Q: A phenylalanine in a loop of this target, a CoA ester lyase from Alphaproteobacteria, lies against several side chains of a nanobody. Here are both, numbered sequentially along each chain.

Target: MTAFKPLSVPLFVPGHRPELLSKAGSSGADAVILDLEDAVADADKPAAHAALMSRPDLSVPLVVRCNGFESSWFVKDLAALAKNPPQMIMLPKAESVDHLDVIAKEFGADMPIIPIVESALGLATIEAMMMHPSVLQCAFGHLDFALDIGADPQWESLHYARGKIVVASRLGQKAAPLDGVAVRFDDAEIVAGEARRARDMGFCGKLLIHPKQIAPAKAVFRPSEADYEWALRVMAAVANSASAVQLDGAMVDVPVIKRAEAIIRDFEALA

Starting nanobody: QVQLQESGGGLVQAGGSLRLSCAASGNSSSPYLSGWYRQAPGKEREFVAAIYNRINTDYADSVKGRFTISRDNAKNTVYLQMNSLKPEDTAVYYCASDGGYYWGQGTQVTVSS

Computed backbone of the complex, before any changes:
């Protein structure tokens, strides 16, 4: 397994609407999530499975969100995906390492999994799930989570859950998590505001449901041009030296190099 | 290909209630990311409410606590329950589907004082 590339601004597309995939793939999102779950009514799920077979190639990764483990559609989704596997699988209502093991057994350990934490049980098991070798990154389903615990989905009400998700991601040495959707699809300030609050807590991205949300979310999660230029200078200094390296009067050590590499990766991915 | 038809508008006294409906029909007929917008004479169209699925909803500040968006997947219909209506709610109400890709023709709501 080579290096994982974490997601920052992935865009959902309903699974019964495969005609939207090409436009979504060129929208500026860093991945497209083809949804078999909440965006697809039960009557439309067979059509969504058929669409998996003849979908276009995209210039960004294709993620498929299957139905949750407890759904009568879970096994059928995995069977359909096995015929034409995506680059990544997103598992909603993730509540157990066993759920992740079923996917890894079907698709191999190299298939990246993005569990969505959106229940009290999912939060309780998050540390164990983040230790799973197939997990790339998790996402927070904050609206479903709030419903599960009987809370209003205000920011303060879910502060503990967001904090635990960030800490568990770090403990598992996984990429930083993705925050939940903003339902208001046409208000850039709401999207940017939610993105900034999530970034400040240690999230690296946000699940998106409309192309208008991409630019405001990118602006928040993309490293600044100044940080990018600094990171390029760090990497240039390291490449040109066989001895201890300094930049701007400070030592360049392994943590500094890793930060610079992450900044370059994130800036270029979110162009 | 998707056709949206609003209904349920009309004249109501301040403090009253109305329920708007938006029925979707056509080829790929299961709507997603539906919303209600309104436009008063001489003003820009403004956001009222949106629904992604059963529980993922959002509202304009001016209608929070008074309006409720919901959907019936079996009928491909999105609703807007409007309570405690005010004269400033007077507008043509439009439904949208697929994040504003499809729009209805609008239904008039008039709130008298």
């Amino acid at each position: 397994m080579t290096a994982f590339k974490p997601l920052s601004v992935p865009l959902f597309v309903p699974g019964h609407r495969p005609e939207l995939l090409s436009k979504a793939g060129s929208s500026g999102a860093d991945a497209v999530i083809l949804d078999l779950e909440d965006a697809v009514a039960d009557a439309d799920k067979p059509a969504a499975h058929a669409a998996l077979m003849s979908r276009p190639d995209l210039s960004v990764p294709l993620v498929v969100r299957c139905n949750g483990f407890e759904s009568s559609w879970f096994v059928k989704d995995l069977a359909a995906l096995a015929k034409n596997p995506p680059q990544m699988i997103m598992l909603p209502k993730a509540e157990s390492v066993d759920h992740l093991d079923v996917i890894a057994k079907e698709f191999g350990a190299d298939m990246p999994i993005i569990p969505i934490v959106e229940s009290a049980l999912g939060l309780a098991t998050i540390e164990a799930m983040m230790m799973h070798p197939s997990v790339l990154q998790c996402a927070f389903g904050h609206l479903d989570f709030a419903l599960d615990i009987g809370a209003d989905p205000q920011w303060e009400s879910l502060h503990y859950a967001r904090g635990k998700i960030v800490v568990a991601s770090r403990l598992g040495q996984k990429a930083a998590p993705l925050d939940g959707v903003a339902v208001r699809f046409d208000d850039a300030e709401i999207v940017a505001g939610e993105a900034r609050r999530a970034r400040d807590m240690g999230f690296c991205g946000k699940l998106l449901i409309h192309p208008k949300q991409i630019a405001p979310a990118k602006a928040v999660f993309r490293p600044s041009e100044a940080d990018y230029e600094w990171a390029l200078r760090v990497m240039a200094a390291v490449a040109n030296s066989a001895s201890a390296v300094q930049l701007d009067g400070a030592m360049v050590d392994v943590p500094v190099i890793k930060r610079a590499e992450a900044i370059i990766r994130d800036f270029e991915a979110l162009a | 290909q998707v056709q949206l038809q609003e209904s349920g508008g009309g004249l109501v006294q301040a403090g009253g209630s109305l329920r708007l409906s938006c029925a979707a029909s056509g080829n790929s007929s299961s709507p997603y990311l539906s919303g209600w917008y309104r436009q008063a004479p001489g003003k820009e169209r403004e956001f009222v409410a949106a629904i992604y699925n059963r529980i993922n909803t959002d509202y304009a500040d001016s209608v929070k606590g008074r309006f409720t968006i919901s959907r019936d997947n079996a009928k491909n219909t999105v609703y807007l329950q409007m309570n405690s209506l005010k004269p400033e709610d007077t507008a043509v109400y439009y439904c949208a589907s697929d994040g504003g890709y499809y729009w209805g023709q609008g239904t008039q709501v008039t709130v008298s004082s």

What surrounds that residue?

A: It is F185, in a loop with the target's V183 and R184. The site also includes hydrophobic L143 and I209, acidic D38 and D144, and basic R17. All structures and binding effects here are model predictions, so experiments could show otherwise.

Q: Does the mutant with S28H, N56G and Y102W bind better than the starting design?

A: No, predicted binding is on a par, so the start remains the running best. In CDR1, H28 gains contact with the target's H16 and R17, while CDR2's G56 nearly loses target L143. W102 in CDR3 only grazes target R17, as the tyrosine does. Gains and losses may cancel.

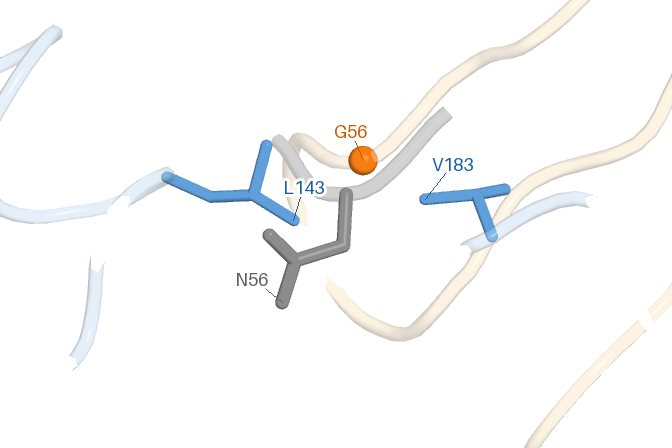
N56G beside target L143 and V183, with the old side chain gray, the new one orange and target residues blue. Each close-up shows one of several predicted models, with close polar atoms joined by dashes; only those that persist from model to model count as bonds in the text.

Q: Y32L, Y52F and D98G: good idea or bad idea?

A: Bad idea; predicted binding drops sharply, and no reliable pose emerges. In the running best, Y32 touches the target's P14 and L20, Y52 touches its I209, and D98 forms a salt bridge with its R17. Losing a ring, a hydroxyl or that charge could each contribute.

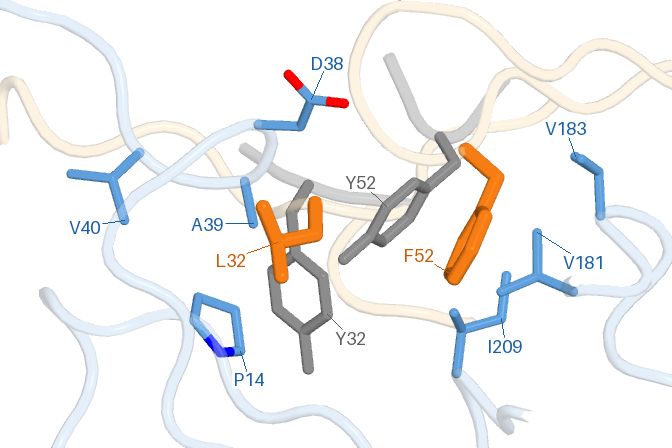
Y52F and Y32L laid onto the earlier pose, near target P14, A39 and I209.

Q: Is binding gained or reduced with S28A, L33R and N56Y?

A: Greatly reduced in the prediction, with no trustworthy pose. Binder S28 has no steady contact to lose, and N56 touches target L143. L33 nestles against the target's F185, I209 and H210, where a long, charged arginine may fit poorly, though the mutations aren't separated.

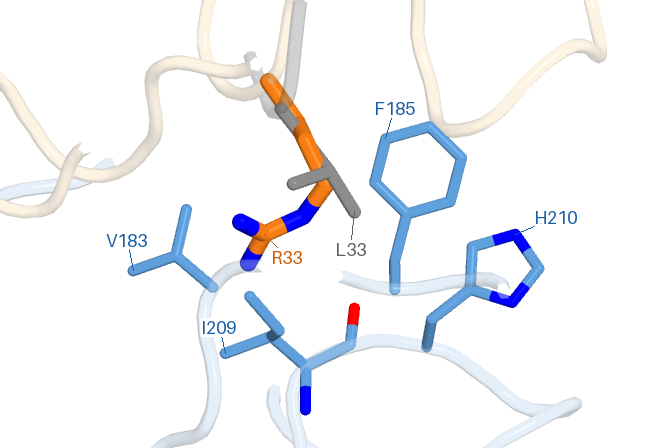
L33R laid onto the earlier pose, near target F185, I209 and H210.

Q: Do S28V, A50P and Y52H make the binder stick better?

A: No, they make predicted binding far worse, and the pose is uncertain. The binder's A50 normally meets target F185, and Y52 meets target I209. Proline may distort the start of CDR2, and histidine offers less hydrophobic surface than tyrosine.

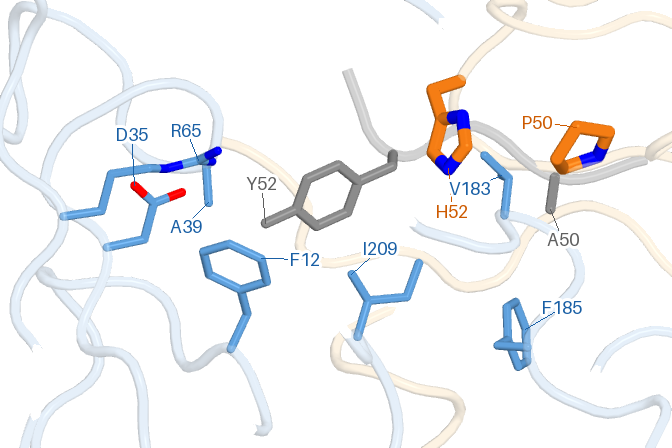
Y52H and A50P laid onto the earlier pose, near target F185 and I209.

Q: Do Y32W, N56Y and G99A improve or worsen binding?

A: They improve predicted binding, and this becomes the running best. The pose shifts. W32 keeps target P14, leaves L20 and adds F12, D38, A39 and I209. Y56 extends from target L143 to P153 and V183. A99 trades a backbone hydrogen bond to target H210 for contact with I209. Larger rings plausibly cover this mostly nonpolar surface better, outweighing hydrogen bonds lost here and at binder S30. Evidently Y56 can be accommodated, despite its earlier showing alongside R33.

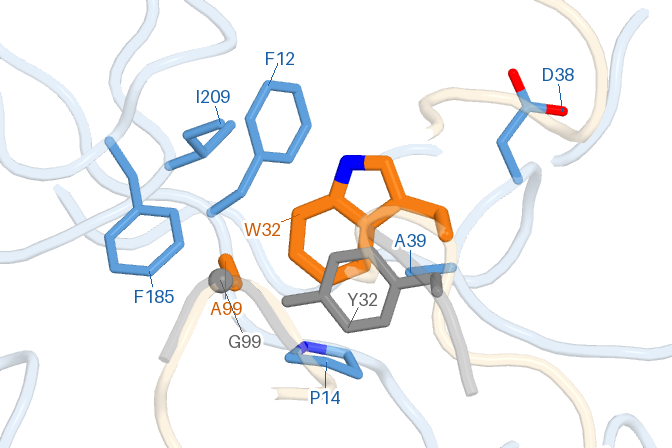
Y32W and G99A, with the old binder laid onto the new pose, near target F12, P14 and I209.

Q: Against that running best, does the mutant with S30I, I55V and A99G bind better?

A: No, predicted binding declines. The binder's I30 finds no steady partner where serine brushes the target's D38 to A41 loop. V55 loses target L147, and G99 only skims target I209. Trimming those last two side chains may loosen the packing.

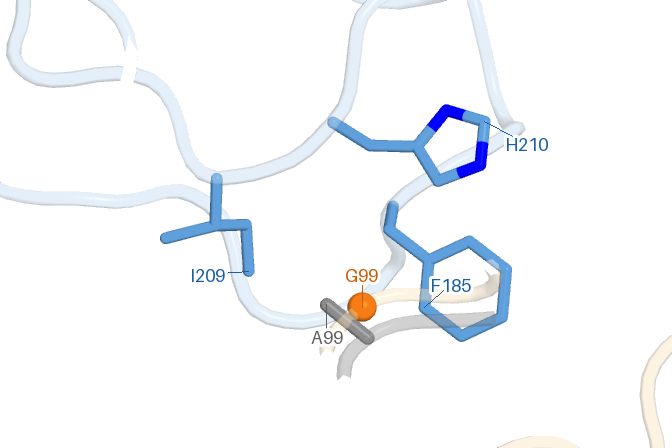
A99G beside target F185, I209 and H210.

Q: S30V, P31R and L33Q: good idea or bad idea?

A: Good idea; predicted affinity rises, and all three carry forward. Unlike the proline, R31 engages the target, hydrogen bonding to the backbone of D38 and V40. Q33 gives up target F185 but keeps I209 and bonds to the backbone of V183. V30 has no steady contact, while binder R54 gains a salt bridge to target D38. Polar side chains pairing with exposed backbone may explain the gain.

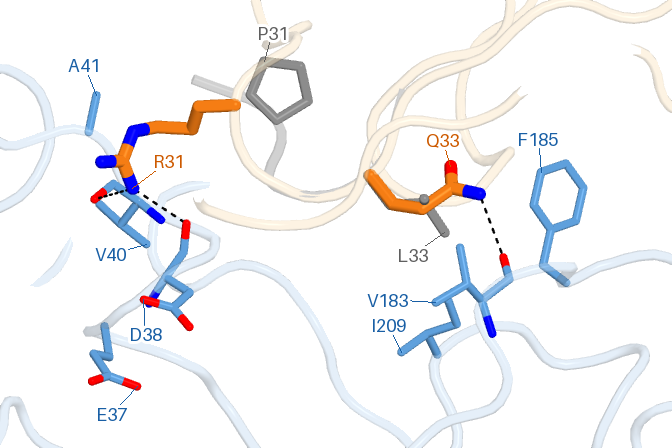
P31R and L33Q near target D38, V40, V183 and I209.

Q: Is binding gained or reduced with N53H, D98I and A99F?

A: Sharply reduced, by prediction, with no dependable pose. In the running best, N53 hydrogen bonds to target D38, D98 grazes target P14 and H16, and A99 fits against target I209. Phenylalanine may be too bulky there, but any of the three could be responsible.

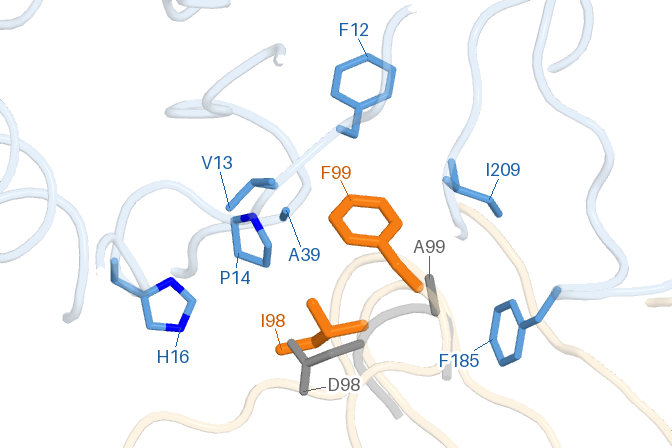
A99F and D98I near target P14, H16 and I209.

Q: Do N53S, R54K and I55D make the binder stick better?

A: Yes, predicted binding improves, giving a new running best. S53 still touches target D38, without the hydrogen bond. K54 keeps arginine's salt bridges to target D38 and D144, but no longer sits close to the target's positive K93. It also lies along target L147, which D55 no longer reaches. Reduced repulsion is a plausible reason.

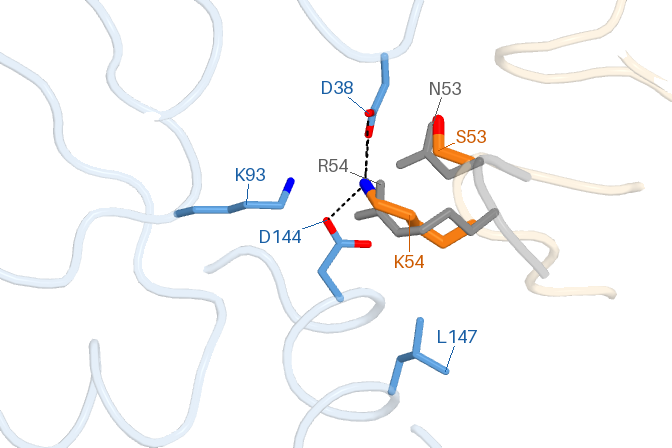
R54K and N53S near target D38, K93, D144 and L147.

Q: Do Y56S, A99G and G100F improve or worsen binding?

A: They worsen predicted binding greatly, leaving no convincing pose. The first two remove the binder's ring on target L143, P153 and V183 and its methyl on target I209. F100 may also crowd target F185 and H210, which the glycine just brushes.

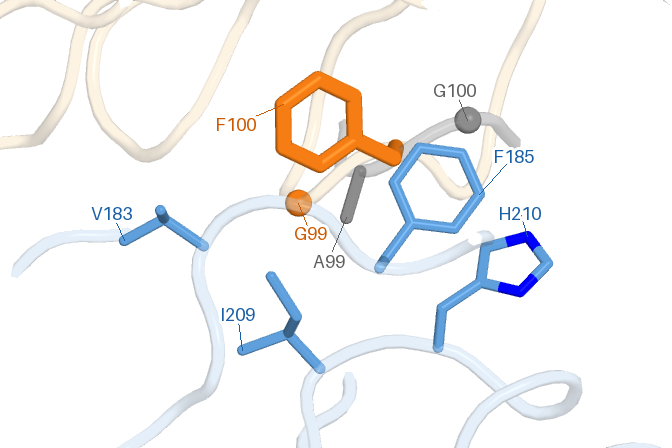
G100F and A99G near target F185, I209 and H210.

Q: Does the mutant with Q33L, Y52I and D58E bind better than the running best?

A: No, predicted binding declines steeply. L33 regains target F185 but cannot hydrogen bond to the V183 backbone. I52 keeps target L143 and V183 while losing V181 and I209. E58 touches target R184 without aspartate's salt bridge, suggesting that length matters as well as charge.

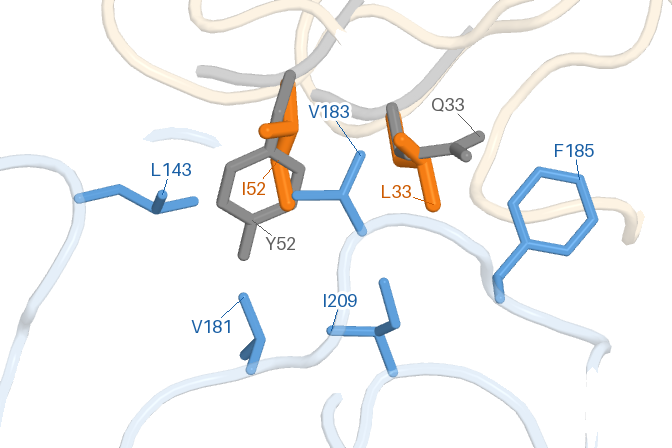
Y52I and Q33L near target L143, V181, V183 and I209.

Q: S53F, Y56F and Y59R: good idea or bad idea?

A: Bad idea; predicted binding falls a long way. F53 still touches target D38, and R59 keeps the backbone hydrogen bond to target R184. However, F56 loses target P153 and V183, and binder K54 loses its bridge to target D38. The bulk at 53 or the missing hydroxyl at 56 may unsettle CDR2.

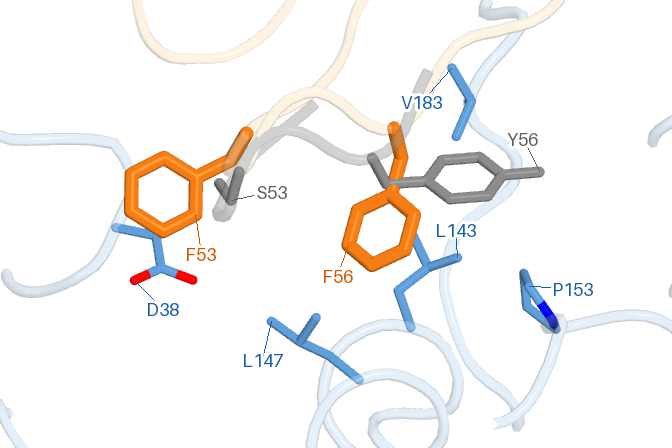
Y56F and S53F near target D38, L143, P153 and V183.

Q: Is binding gained or reduced with Y52N, D58I and Y102H?

A: Much reduced in the model. N52 only grazes target L143, abandoning V181, V183 and I209. I58 touches target V183 but cannot form the salt bridge to R184. H102 preserves tyrosine's hydrogen bond to target R17, so the CDR2 losses look the likelier cause.

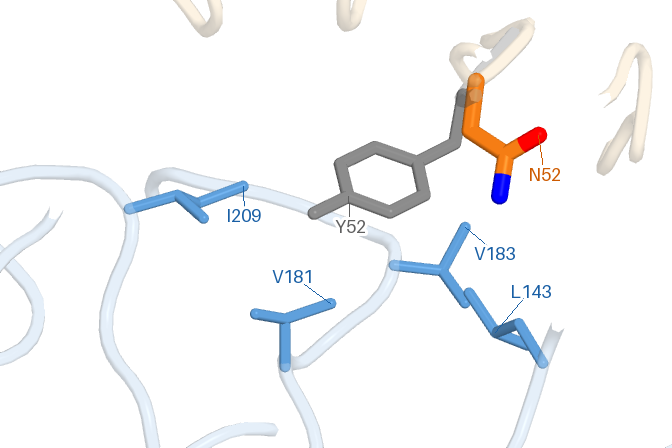
Y52N near target L143, V181, V183 and I209.

Q: Do S28D, R31K and Y52K make the binder stick better?

A: No, predicted binding is far worse, although D28 gains a salt bridge to target R17. K31 only brushes the loop where arginine rests on target A39, V40 and A41. K52 loses target I209 and brings a charge among L143, V181 and V183, which is probably costly.

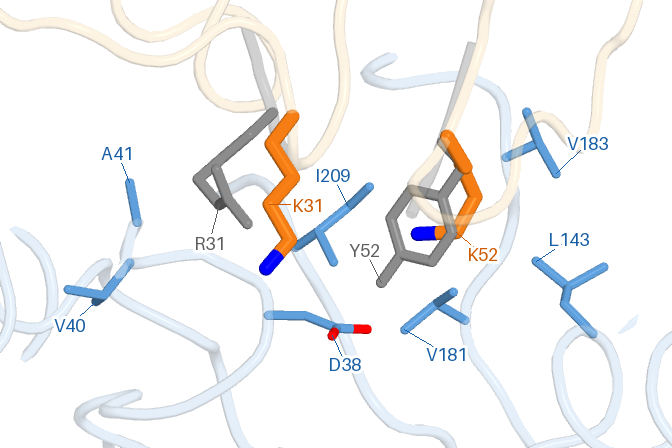
Y52K and R31K near target V40, L143, V183 and I209.

Q: Do Q33K, K54R and G100S improve or worsen binding?

A: They worsen predicted binding considerably. K33 swaps the hydrogen bond to target V183 for one to the I209 backbone, placing a charge beside F185. R54 keeps both salt bridges but again approaches target K93. S100 gains a backbone hydrogen bond to target H210, while binder A99 loses target I209. The poorly placed charges may outweigh the new bonds.

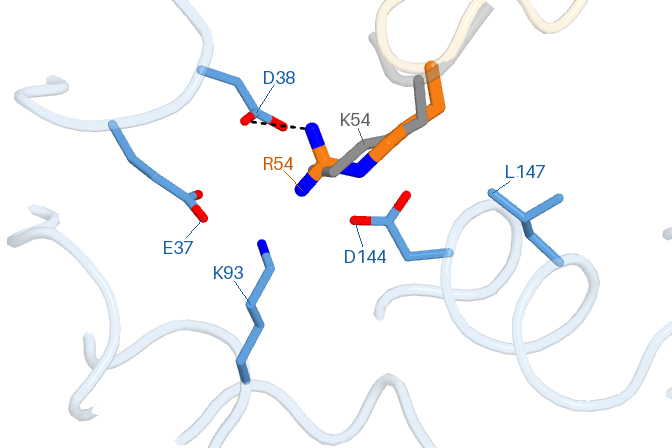
K54R near target D38, K93, D144 and L147.

Q: Which design is best overall?

A: The one carrying S30V, P31R, Y32W, L33Q, N53S, R54K, I55D, N56Y and G99A. It is predicted to bind far better than the start, with a confidently modelled interface.

Final nanobody: QVQLQESGGGLVQAGGSLRLSCAASGNSSVRWQSGWYRQAPGKEREFVAAIYSKDYTDYADSVKGRFTISRDNAKNTVYLQMNSLKPEDTAVYYCASDAGYYWGQGTQVTVSS

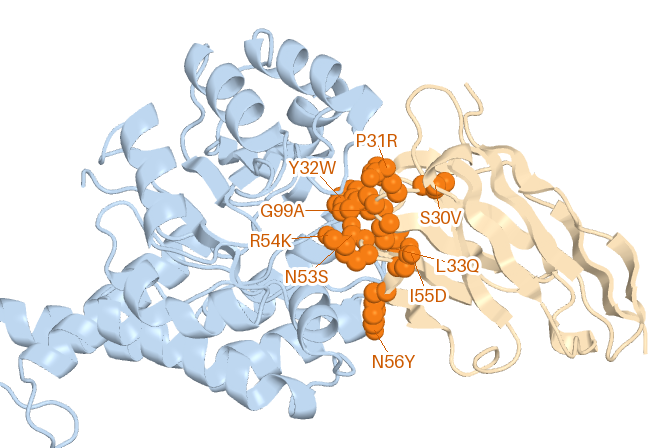
The final complex, with the target pale blue, the binder pale orange and changed side chains as orange spheres.

Q: What does this target want from a binder?

A: The predictions favor large aromatics on its hydrophobic patches: W32 against target F12, P14 and I209, and Y52 and Y56 across target L143 and V183. Small A99 fits beside target I209, and the framework's Y37 and W103 cover target F185.

Around these, they favor R31 along the target's A39 to A41 loop, neutral Q33 bonding to the V183 backbone, K54 between target D38 and D144, and D58 paired with target R184.

They disfavor replacing Y52, positive charge at binder position 33, arginine at 54 near target K93, and bulky rings at 53, 99 or 100. Because every mutant combines mutations, each of these preferences is an inference.